User: The target is an SGNH hydrolase-type esterase domain-containing protein from an unclassified Limnohabitans, possibly just one domain of it. The binder is a 66-residue minibinder.

Target sequence: MQKHHAWQTMMFVWGRMGLLWLAGLSIAGPGFARCLVMGDSIAQGAGAHAPHCRVMAEKGITTQDWVRRFGVSVERDAHTLDVVLISLGSNDGQNANATNLFKARSLLAQAKTVIWIAPGPKYPARSQILGVAREFGDVVYERPVEQMQDDGVHFDQMGYKRMASVLARY

Starting binder: MTPLQQRIFNRASRRLNLDEEAEETIKKVFEKNKDKTDEDEEEVFDDVMDELYELMKKNREKREKK

This is the structural model for those sequences.
């Protein structure tokens, strides 16, 4: 349940309630997210089907804006992450920039596995994402086009569920 | 290094394993941007990251051609 994400460290900072949660319950606690779903509306849709993962997603967000809004917290916490699922770049438009994608990916230096949901061929960011993924050795997951809605951008719930299921493979 | 340059170097170092070649690349970017100020921090950092990405691609291409 992600209702109280205003302080992303709240689940990991156990102020007055720390006795129960600090005494090694981190081993047993389902609230410690070792997976992250991050990025734009595609990540938001997939994240809805990954309730055990942390979700840092916003509709329409560009890569640059995502880094500005979430970059500090992600860099701080990246070492806790076993797997990250990313959808970014589709909203970058004519400002698409491999350096912005590289900067976003570099925040995850301490994460174990990074998976990109690659945008389709019509997006300028696609080749940039493939290039960045290659340099970091990341996994590239192709969108389930059979599940794409008529807008050519978003997916039905099965499509988002299929995207989220990739997290279990790593 | 100036305080601006130190902050940028530290950001890059936290995110990437900087070998000697990468550090030399960063120094060249700092010299190119020696007249920049704190208001330009993101511009200079972007230049650093752009050059580091190009270096990584260049080095991978060398390995794959051999």
């Amino acid at each position: 349940m992600q209702k109280h994400h205003a302080w992303q460290t709240m689940m990991f900072v156990w102020g007055r309630m720390g006795l129960l949660w600090l005494a090694g319950l981190s081993i047993a606690g389902p609230g410690f997210a070792r997976c992250l779903v991050m990025g734009d509306s595609i990540a938001q849709g997939a994240g809805a089907h990954a309730p055990h993962c942390r979700v840092m997603a916003e509709k329409g967000i560009t890569t640059q804006d995502w880094v500005r809004r979430f970059g500090v917290s992600v860099e701080r916490d990246a070492h806790t992450l076993d797997v990250v699922l990313i959808s970014l770049g589709s909203n970058d438009g004519q400002n698409a920039n491999a350096t912005n994608l590289f900067k976003a990916r570099s925040l995850l230096a301490q994460a174990k596995t990074v998976i990109w949901i690659a945008p389709g061929p019509k997006y300028p960011a696609r080749s940039q994402i493939l290039g960045v993924a290659r340099e970091f050795g990341d996994v590239v997951y192709e969108r389930p086009v059979e599940q794409m809605q008529d807008d050519g951008v978003h997916f039905d719930q099965m499509g988002y569920k299929r995207m989220a299921s990739v997290l279990a493979r790593y | 290094m100036t305080p601006l340059q130190q902050r940028i170097f530290n950001r890059a170092s936290r995110r990437l394993n900087l070998d000697e070649e990468a550090e030399e690349t960063i120094k060249k970017v700092f010299e190119k941007n020696k007249d920049k100020t704190d208001e330009d921090e993101e511009e200079v950092f972007d230049d650093v990251m752009d050059e580091l990405y190009e270096l990584m691609k260049k080095n991978r291409e060398k390995r794959e051609k051999k």

Where do they meet?

Reply: Every structure and outcome here is a computed prediction, not a measurement. The binder's first and third helices and a loop lie against a mostly helical site, where the target's hydrophobic F102, V132 and F136 sit among charged E75, K103, R134 and E135. Mutations are always in the binder, and residues numbered above 66 are the target's.

User: The first design has R to N at position 15, M to F at 49 and M to L at 56. R15 forms a salt bridge with E75, hydrogen-bonds to S106 and touches L107. Both methionines rest on F102, with M49 also meeting K103 and M56 meeting E135. What happens?

Reply: Predicted binding is far weaker, with no reliable pose. Asparagine lacks arginine's reach and charge, a plausible cause, though either methionine mutation could contribute. The start remains the incumbent, the best design so far.

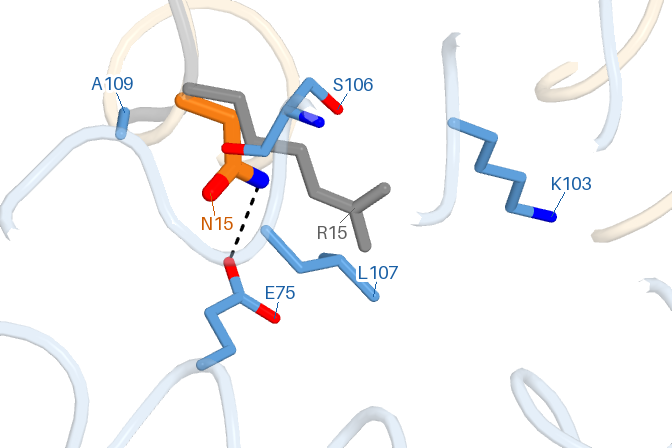
R to N at position 15 near E75, S106 and L107, with the old side chain gray, the new one orange and target residues blue. Each close-up shows one of several predicted models, with close polar atoms joined by dashes; the discussion ignores those that don't recur across predictions.

User: Next come F to M at position 45, D to N at 50 and M to Q at 56. F45 lies against K103, D50 hydrogen-bonds to T99, and M56 touches F102 and E135.

Reply: The modelled interface deteriorates sharply, leaving the binder's placement uncertain. Polar glutamine may cover F102 less well than methionine.

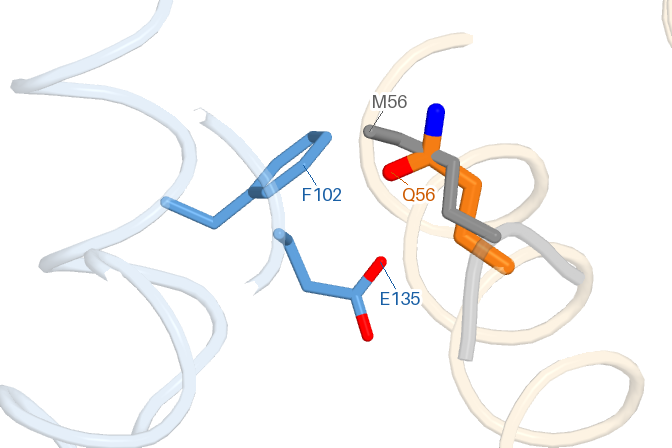
M to Q at position 56, with F102 and E135.

User: What about L to R at position 16, E to P at 42 and Y to D at 53? L16 nestles against F102 and F136, and E42 has no lasting contact. Y53 touches A98, F102, V132 and E135 and hydrogen-bonds to V132's backbone.

Reply: These are expected to hurt badly, and no clear pose emerges. Two charges replace residues on a hydrophobic patch, and proline may disrupt the third helix.

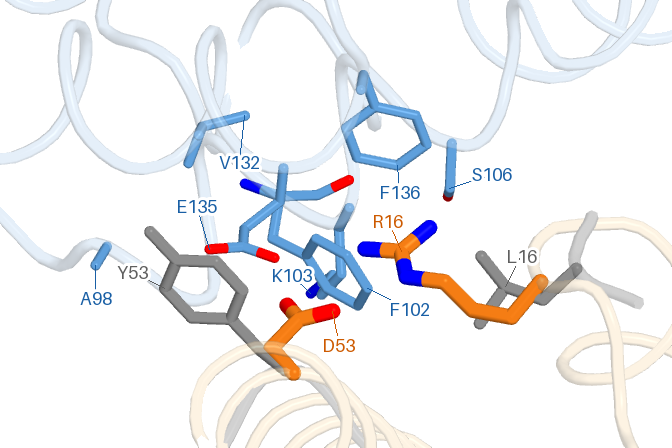
Y to D at position 53 and L to R at 16, overlaid on the earlier pose near F102, V132 and F136.

User: Take R to H at position 14, R to D at 15 and R to A at 60. R14 and R15 pair with E75, while R60 pairs with E135 beside R134.

Reply: The modelled interaction gets much weaker, without a dependable pose. Three salt-bridging arginines are gone, and aspartate would probably repel E75.

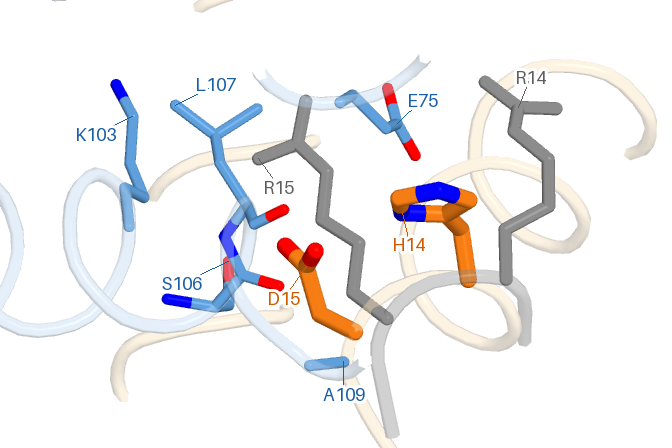
R to D at position 15 and R to H at 14, overlaid on the earlier pose near E75 and S106.

User: And R to F at position 15, D to E at 46 and D to N at 50? The original residues contact E75, K103 and T99 respectively, the first two through salt bridges.

Reply: Predicted binding is much weaker, and the pose is unresolved. Phenylalanine offers E75 neither charge nor a hydrogen bond, which may matter more than the two conservative mutations.

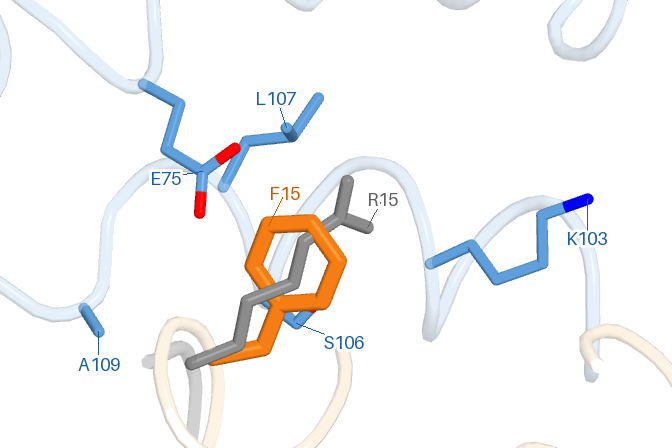
R to F at position 15, overlaid on the earlier pose near E75, S106 and L107.

User: Now S to F at position 13, N to K at 17 and E to I at 23. None of these, in the first helix, loop and second helix respectively, steadily touches the target.

Reply: The modelled interface improves, and this becomes the incumbent, with all three carried forward. The new residues make no steady target contact either, though R15 now also packs against E75. An effect on the binder's own fold is possible, but the contacts don't establish a cause.

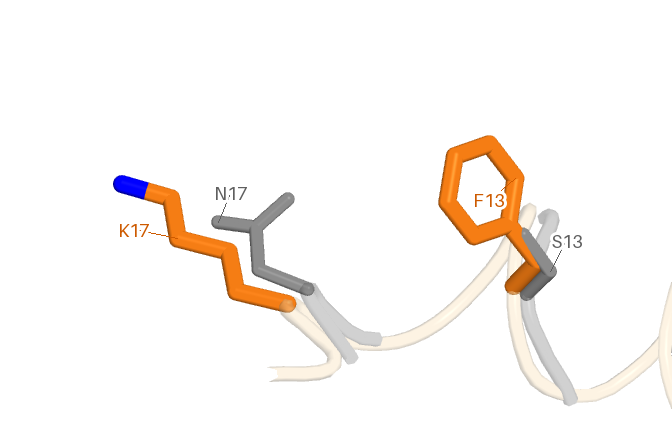
S to F at position 13 and N to K at 17, with no target residue close enough to draw.

User: On that incumbent, consider R to K at position 14, Y to W at 53 and R to F at 60. R14 pairs with E75, and Y53 sits against F102 and V132. R60 pairs with E135 and here hydrogen-bonds to R134's backbone.

Reply: The set is expected to hurt greatly, and the binder finds no convincing placement. Tryptophan may fit tyrosine's space poorly, and phenylalanine cannot make R60's polar bonds.

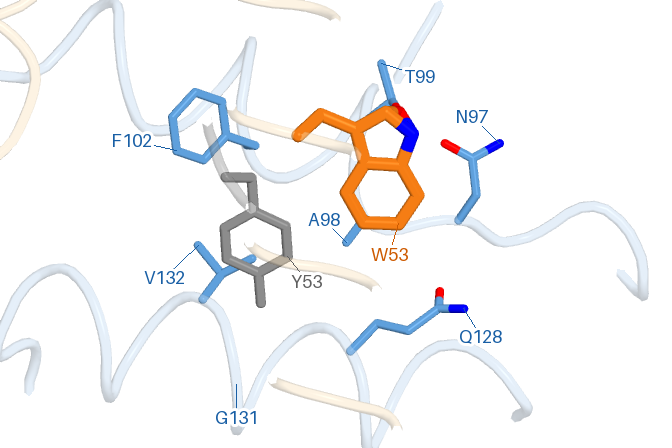
Y to W at position 53, with A98, F102, G131 and V132.

User: How about R to Q at position 11, D to Q at 50 and K to V at 57? R11 has no steady contact, D50 hydrogen-bonds to T99, and K57 leans on E135.

Reply: Predicted binding is stronger, so all three join the incumbent. Q11 stays clear of the target, Q50 packs against T99 without the hydrogen bond, and V57 still touches E135. Elsewhere, E42 gains a salt bridge with R68 and Y53 a hydrogen bond to G131's backbone, while R15 loses its extra packing on E75. A slight settling of the third helix could explain the gain, but no single mutation can be credited.

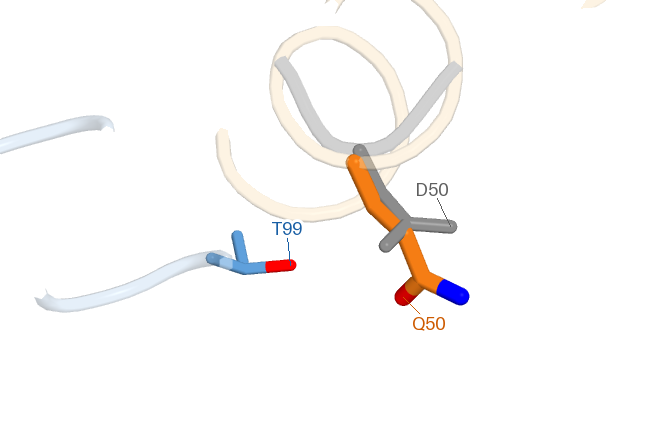
D to Q at position 50, with T99.

User: From there, what of F to R at position 45, Q to F at 50 and R to F at 60? The incumbent's residues meet K103, T99 and the R134 and E135 pair, respectively.

Reply: The modelled interaction gets far weaker, with no trustworthy pose. Arginine beside K103 probably brings repulsion, while the salt bridge to E135 is forfeited.

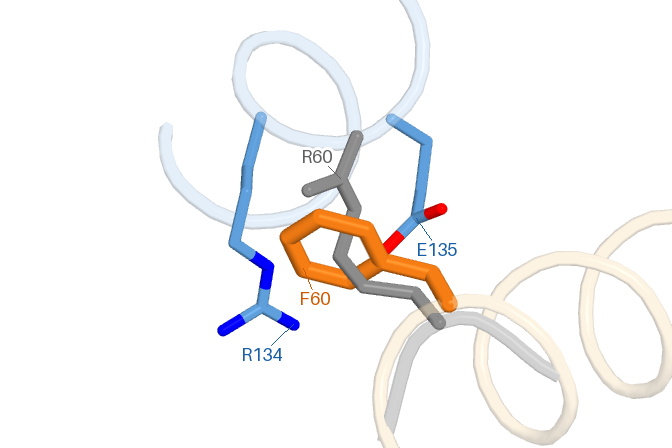
R to F at position 60, overlaid on the earlier pose near R134 and E135.

User: Suppose it is F to Q at position 45, M to K at 56 and R to F at 60. F45 touches K103, M56 covers F102, and R60 pairs with E135.

Reply: The modelled interface deteriorates greatly, and the binder sits differently. Q45 has no steady contact, K56 still touches F102, and F60 lies on F102, G131 and V132. That new hydrophobic packing apparently cannot make up for what is lost.

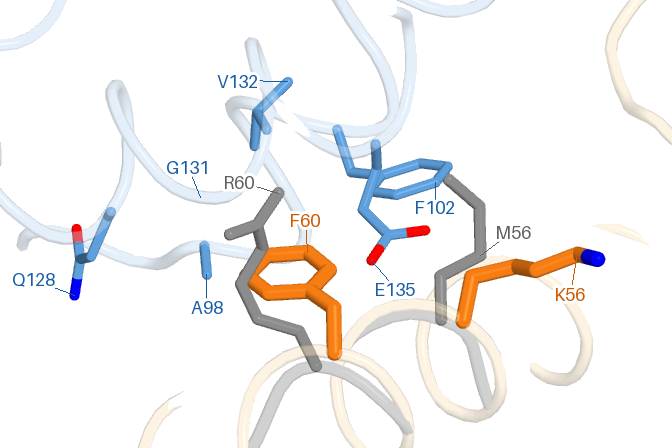
R to F at position 60 and M to K at 56 near F102, G131 and V132, with the old binder overlaid on the new pose.

User: Next are L to A at position 16, E to D at 42 and Y to D at 53. L16 touches F102 and F136, E42 pairs with R68, and Y53 spans A98, F102 and V132.

Reply: Predicted binding is far weaker, and no pose is credible. Shrinking both L16 and Y53 probably leaves the patch around F102 uncovered.

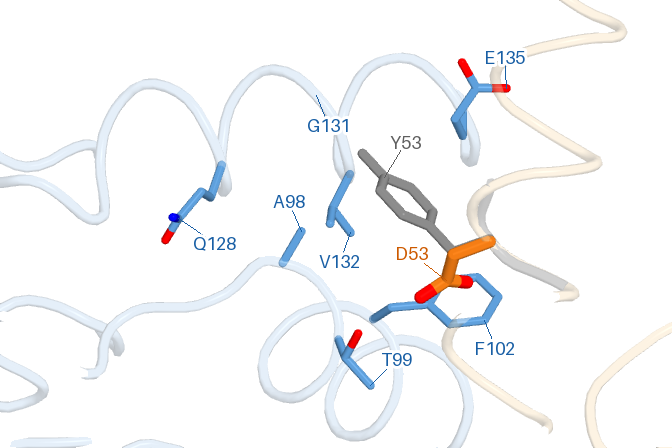
Y to D at position 53, overlaid on the earlier pose near A98, F102 and V132.

User: What follows from R to L at position 15, Q to S at 50 and Y to T at 53? R15 bonds to E75 and S106, Q50 touches T99, and Y53 reaches the G131 and V132 backbone.

Reply: They are expected to hurt severely, with the pose left in doubt. Leucine cannot make arginine's polar bonds, and threonine is probably too short to stand in for tyrosine.

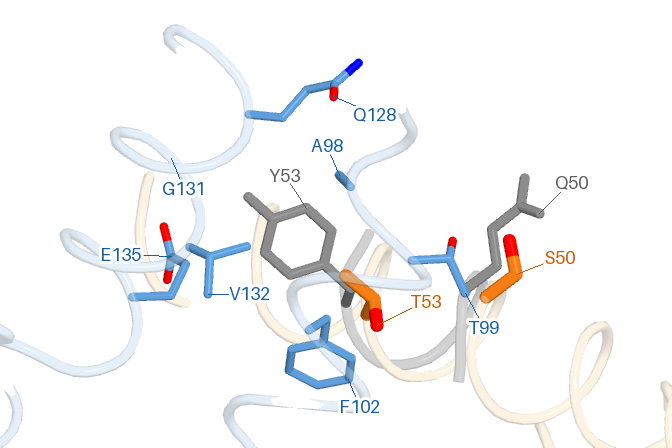
Y to T at position 53 and Q to S at 50, overlaid on the earlier pose near T99, F102 and V132.

User: Another design has L to Q at position 16, Q to M at 50 and R to A at 60. L16 meets F102 and F136, Q50 meets T99, and R60 meets R134 and E135.

Reply: The modelled interaction gets much weaker, and placement is unreliable. Glutamine likely suits the two aromatic rings poorly, and alanine cannot pair with E135.

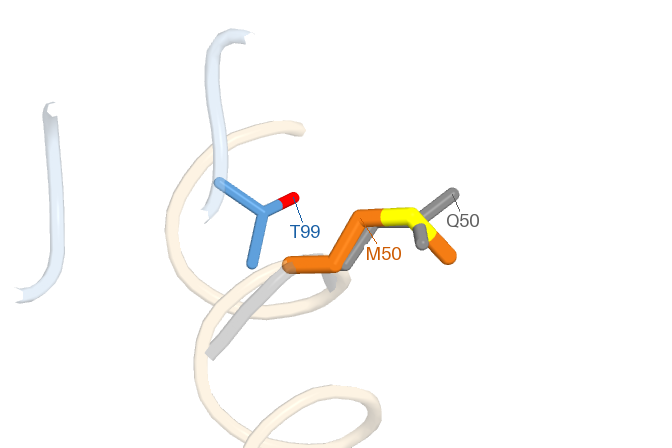
Q to M at position 50, overlaid on the earlier pose near T99.

User: What about R to W at position 15, E to A at 42 and F to L at 45? R15 and E42 form salt bridges with E75 and R68, and F45 rests on K103.

Reply: Predicted binding is weaker, though the drop is more moderate. W15 hydrogen-bonds to E75 and packs against E75, S106 and L107, so it may partly substitute for arginine. A42 and L45 have no steady contacts, and D46 stops packing on K103. Those losses and the two missing salt bridges plausibly explain the decline.

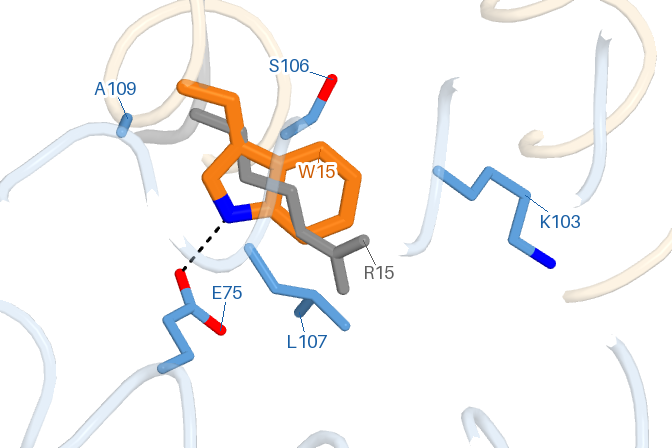
R to W at position 15, with E75, S106 and L107.

User: Consider M to F at position 56, V to Y at 57 and R to D at 60. M56 lies on F102, while V57 and R60 both contact E135.

Reply: The modelled interface deteriorates markedly, yielding no firm pose. Aspartate likely repels E135 despite the positive R134 nearby, and two new rings may crowd the helix end.

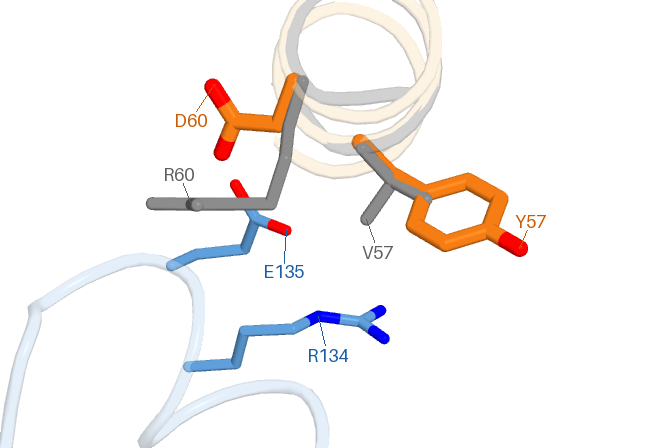
V to Y at position 57 and R to D at 60, overlaid on the earlier pose near R134 and E135.

User: And R to N at position 15, D to E at 46 and Q to Y at 50? The current residues pair with E75, pair with K103 and touch T99, respectively.

Reply: This combination is expected to hurt a great deal, and the pose is uncertain. Short, neutral asparagine is again a suspect, although tyrosine could also be too bulky beside T99.

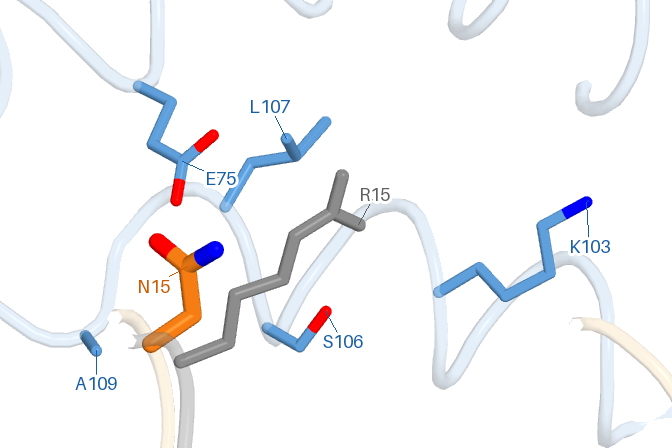
R to N at position 15, overlaid on the earlier pose near E75, S106 and L107.

User: Take Y to L at position 53, M to V at 56 and R to M at 60. Y53 and M56 share F102, and Y53 and R60 both hydrogen-bond to the target's backbone.

Reply: The modelled interaction gets far weaker, and the pose shifts. L53 touches T99, F102 and K103, V56 stays on F102, and M60 meets G131, V132 and E135. These nonpolar side chains make no hydrogen bonds or salt bridges, which suggests packing alone cannot hold the original alignment.

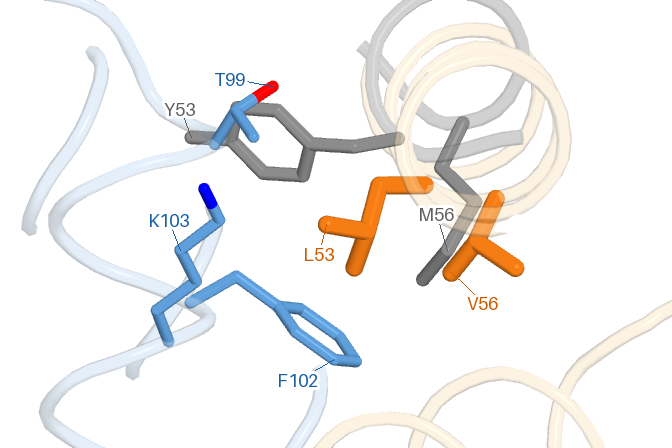
Y to L at position 53 and M to V at 56 near T99, F102 and K103, with the old binder overlaid on the new pose.

User: How do M to W at position 49, Y to N at 53 and V to I at 57 fare? M49 lies on F102 and K103, Y53 on F102 and V132, and V57 on E135.

Reply: Predicted binding is much weaker, with no well-defined pose. Tryptophan may overfill its space, while asparagine likely leaves a gap where tyrosine's ring sits.

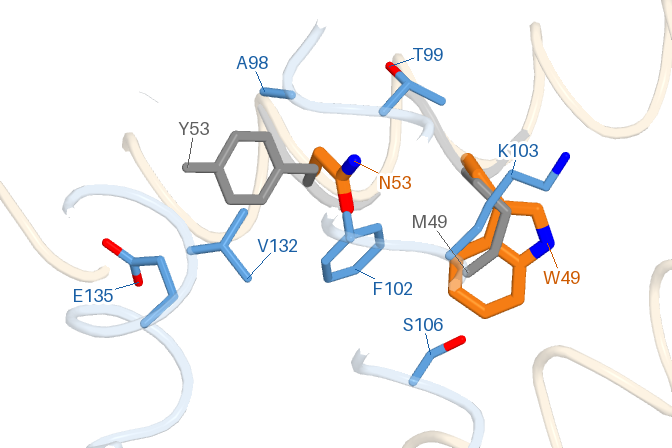
Y to N at position 53 and M to W at 49, overlaid on the earlier pose near F102, K103 and V132.

User: Then there are R to N at position 15, Y to F at 53 and R to D at 60. The arginines pair with E75 and E135, and Y53 bonds to the G131 and V132 backbone.

Reply: The modelled interface deteriorates steeply, and no pose holds up. Phenylalanine keeps the ring without the hydroxyl, but with two arginines also gone, the hydroxyl's value cannot be isolated.

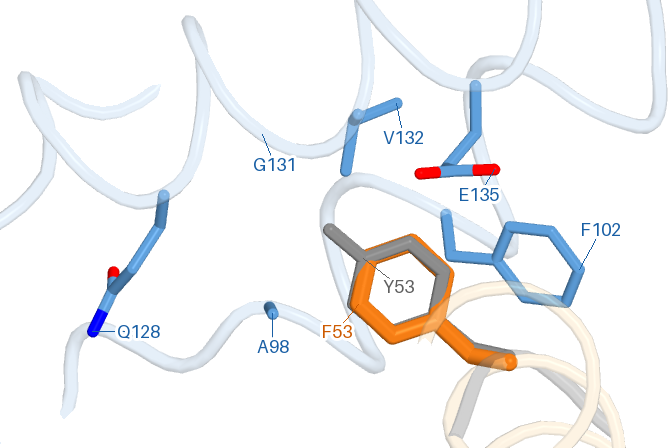
Y to F at position 53, overlaid on the earlier pose near F102, G131 and V132.

User: Which design is best overall?

Reply: The incumbent, which differs from the start by carrying Q11, F13, K17, I23, Q50 and V57. Its predicted binding is far stronger than the start's, and its interface is confidently modelled.

Final binder: MTPLQQRIFNQAFRRLKLDEEAIETIKKVFEKNKDKTDEDEEEVFDDVMQELYELMVKNREKREKK

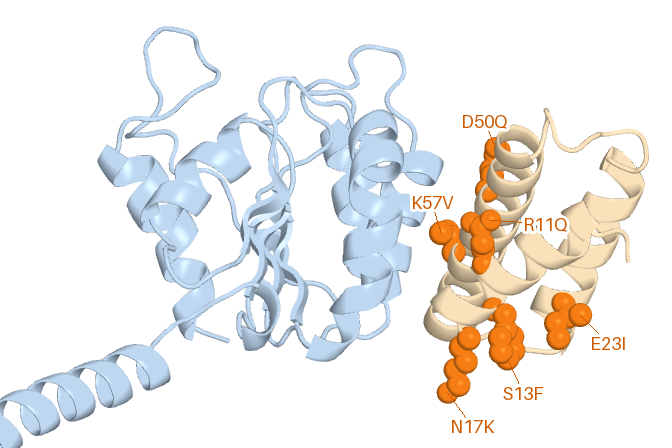
The final complex, with the target pale blue, the binder pale orange and side chains that differ from the start as orange spheres.

User: So what does this target want from a binder?

Reply: The predictions favor a hydrophobic center ringed by complementary charges, though grouped mutations make each position's role an inference. The binder's L16, M49, Y53 and M56 cover the target's F102, with tyrosine also bonding to the G131 and V132 backbone. Around them, R14 and R15 pair with E75, R60 with E135, E42 with R68, and D46 with K103, against which F45 also packs. Neutral glutamine at position 50 and compact valine at 57 suit the edge, and there is room for change away from the interface.

The predictions argue against shrinking or adding charge to the residues on F102, replacing Y53, removing the salt-bridging arginines, and placing like charges opposite E75, K103 or E135.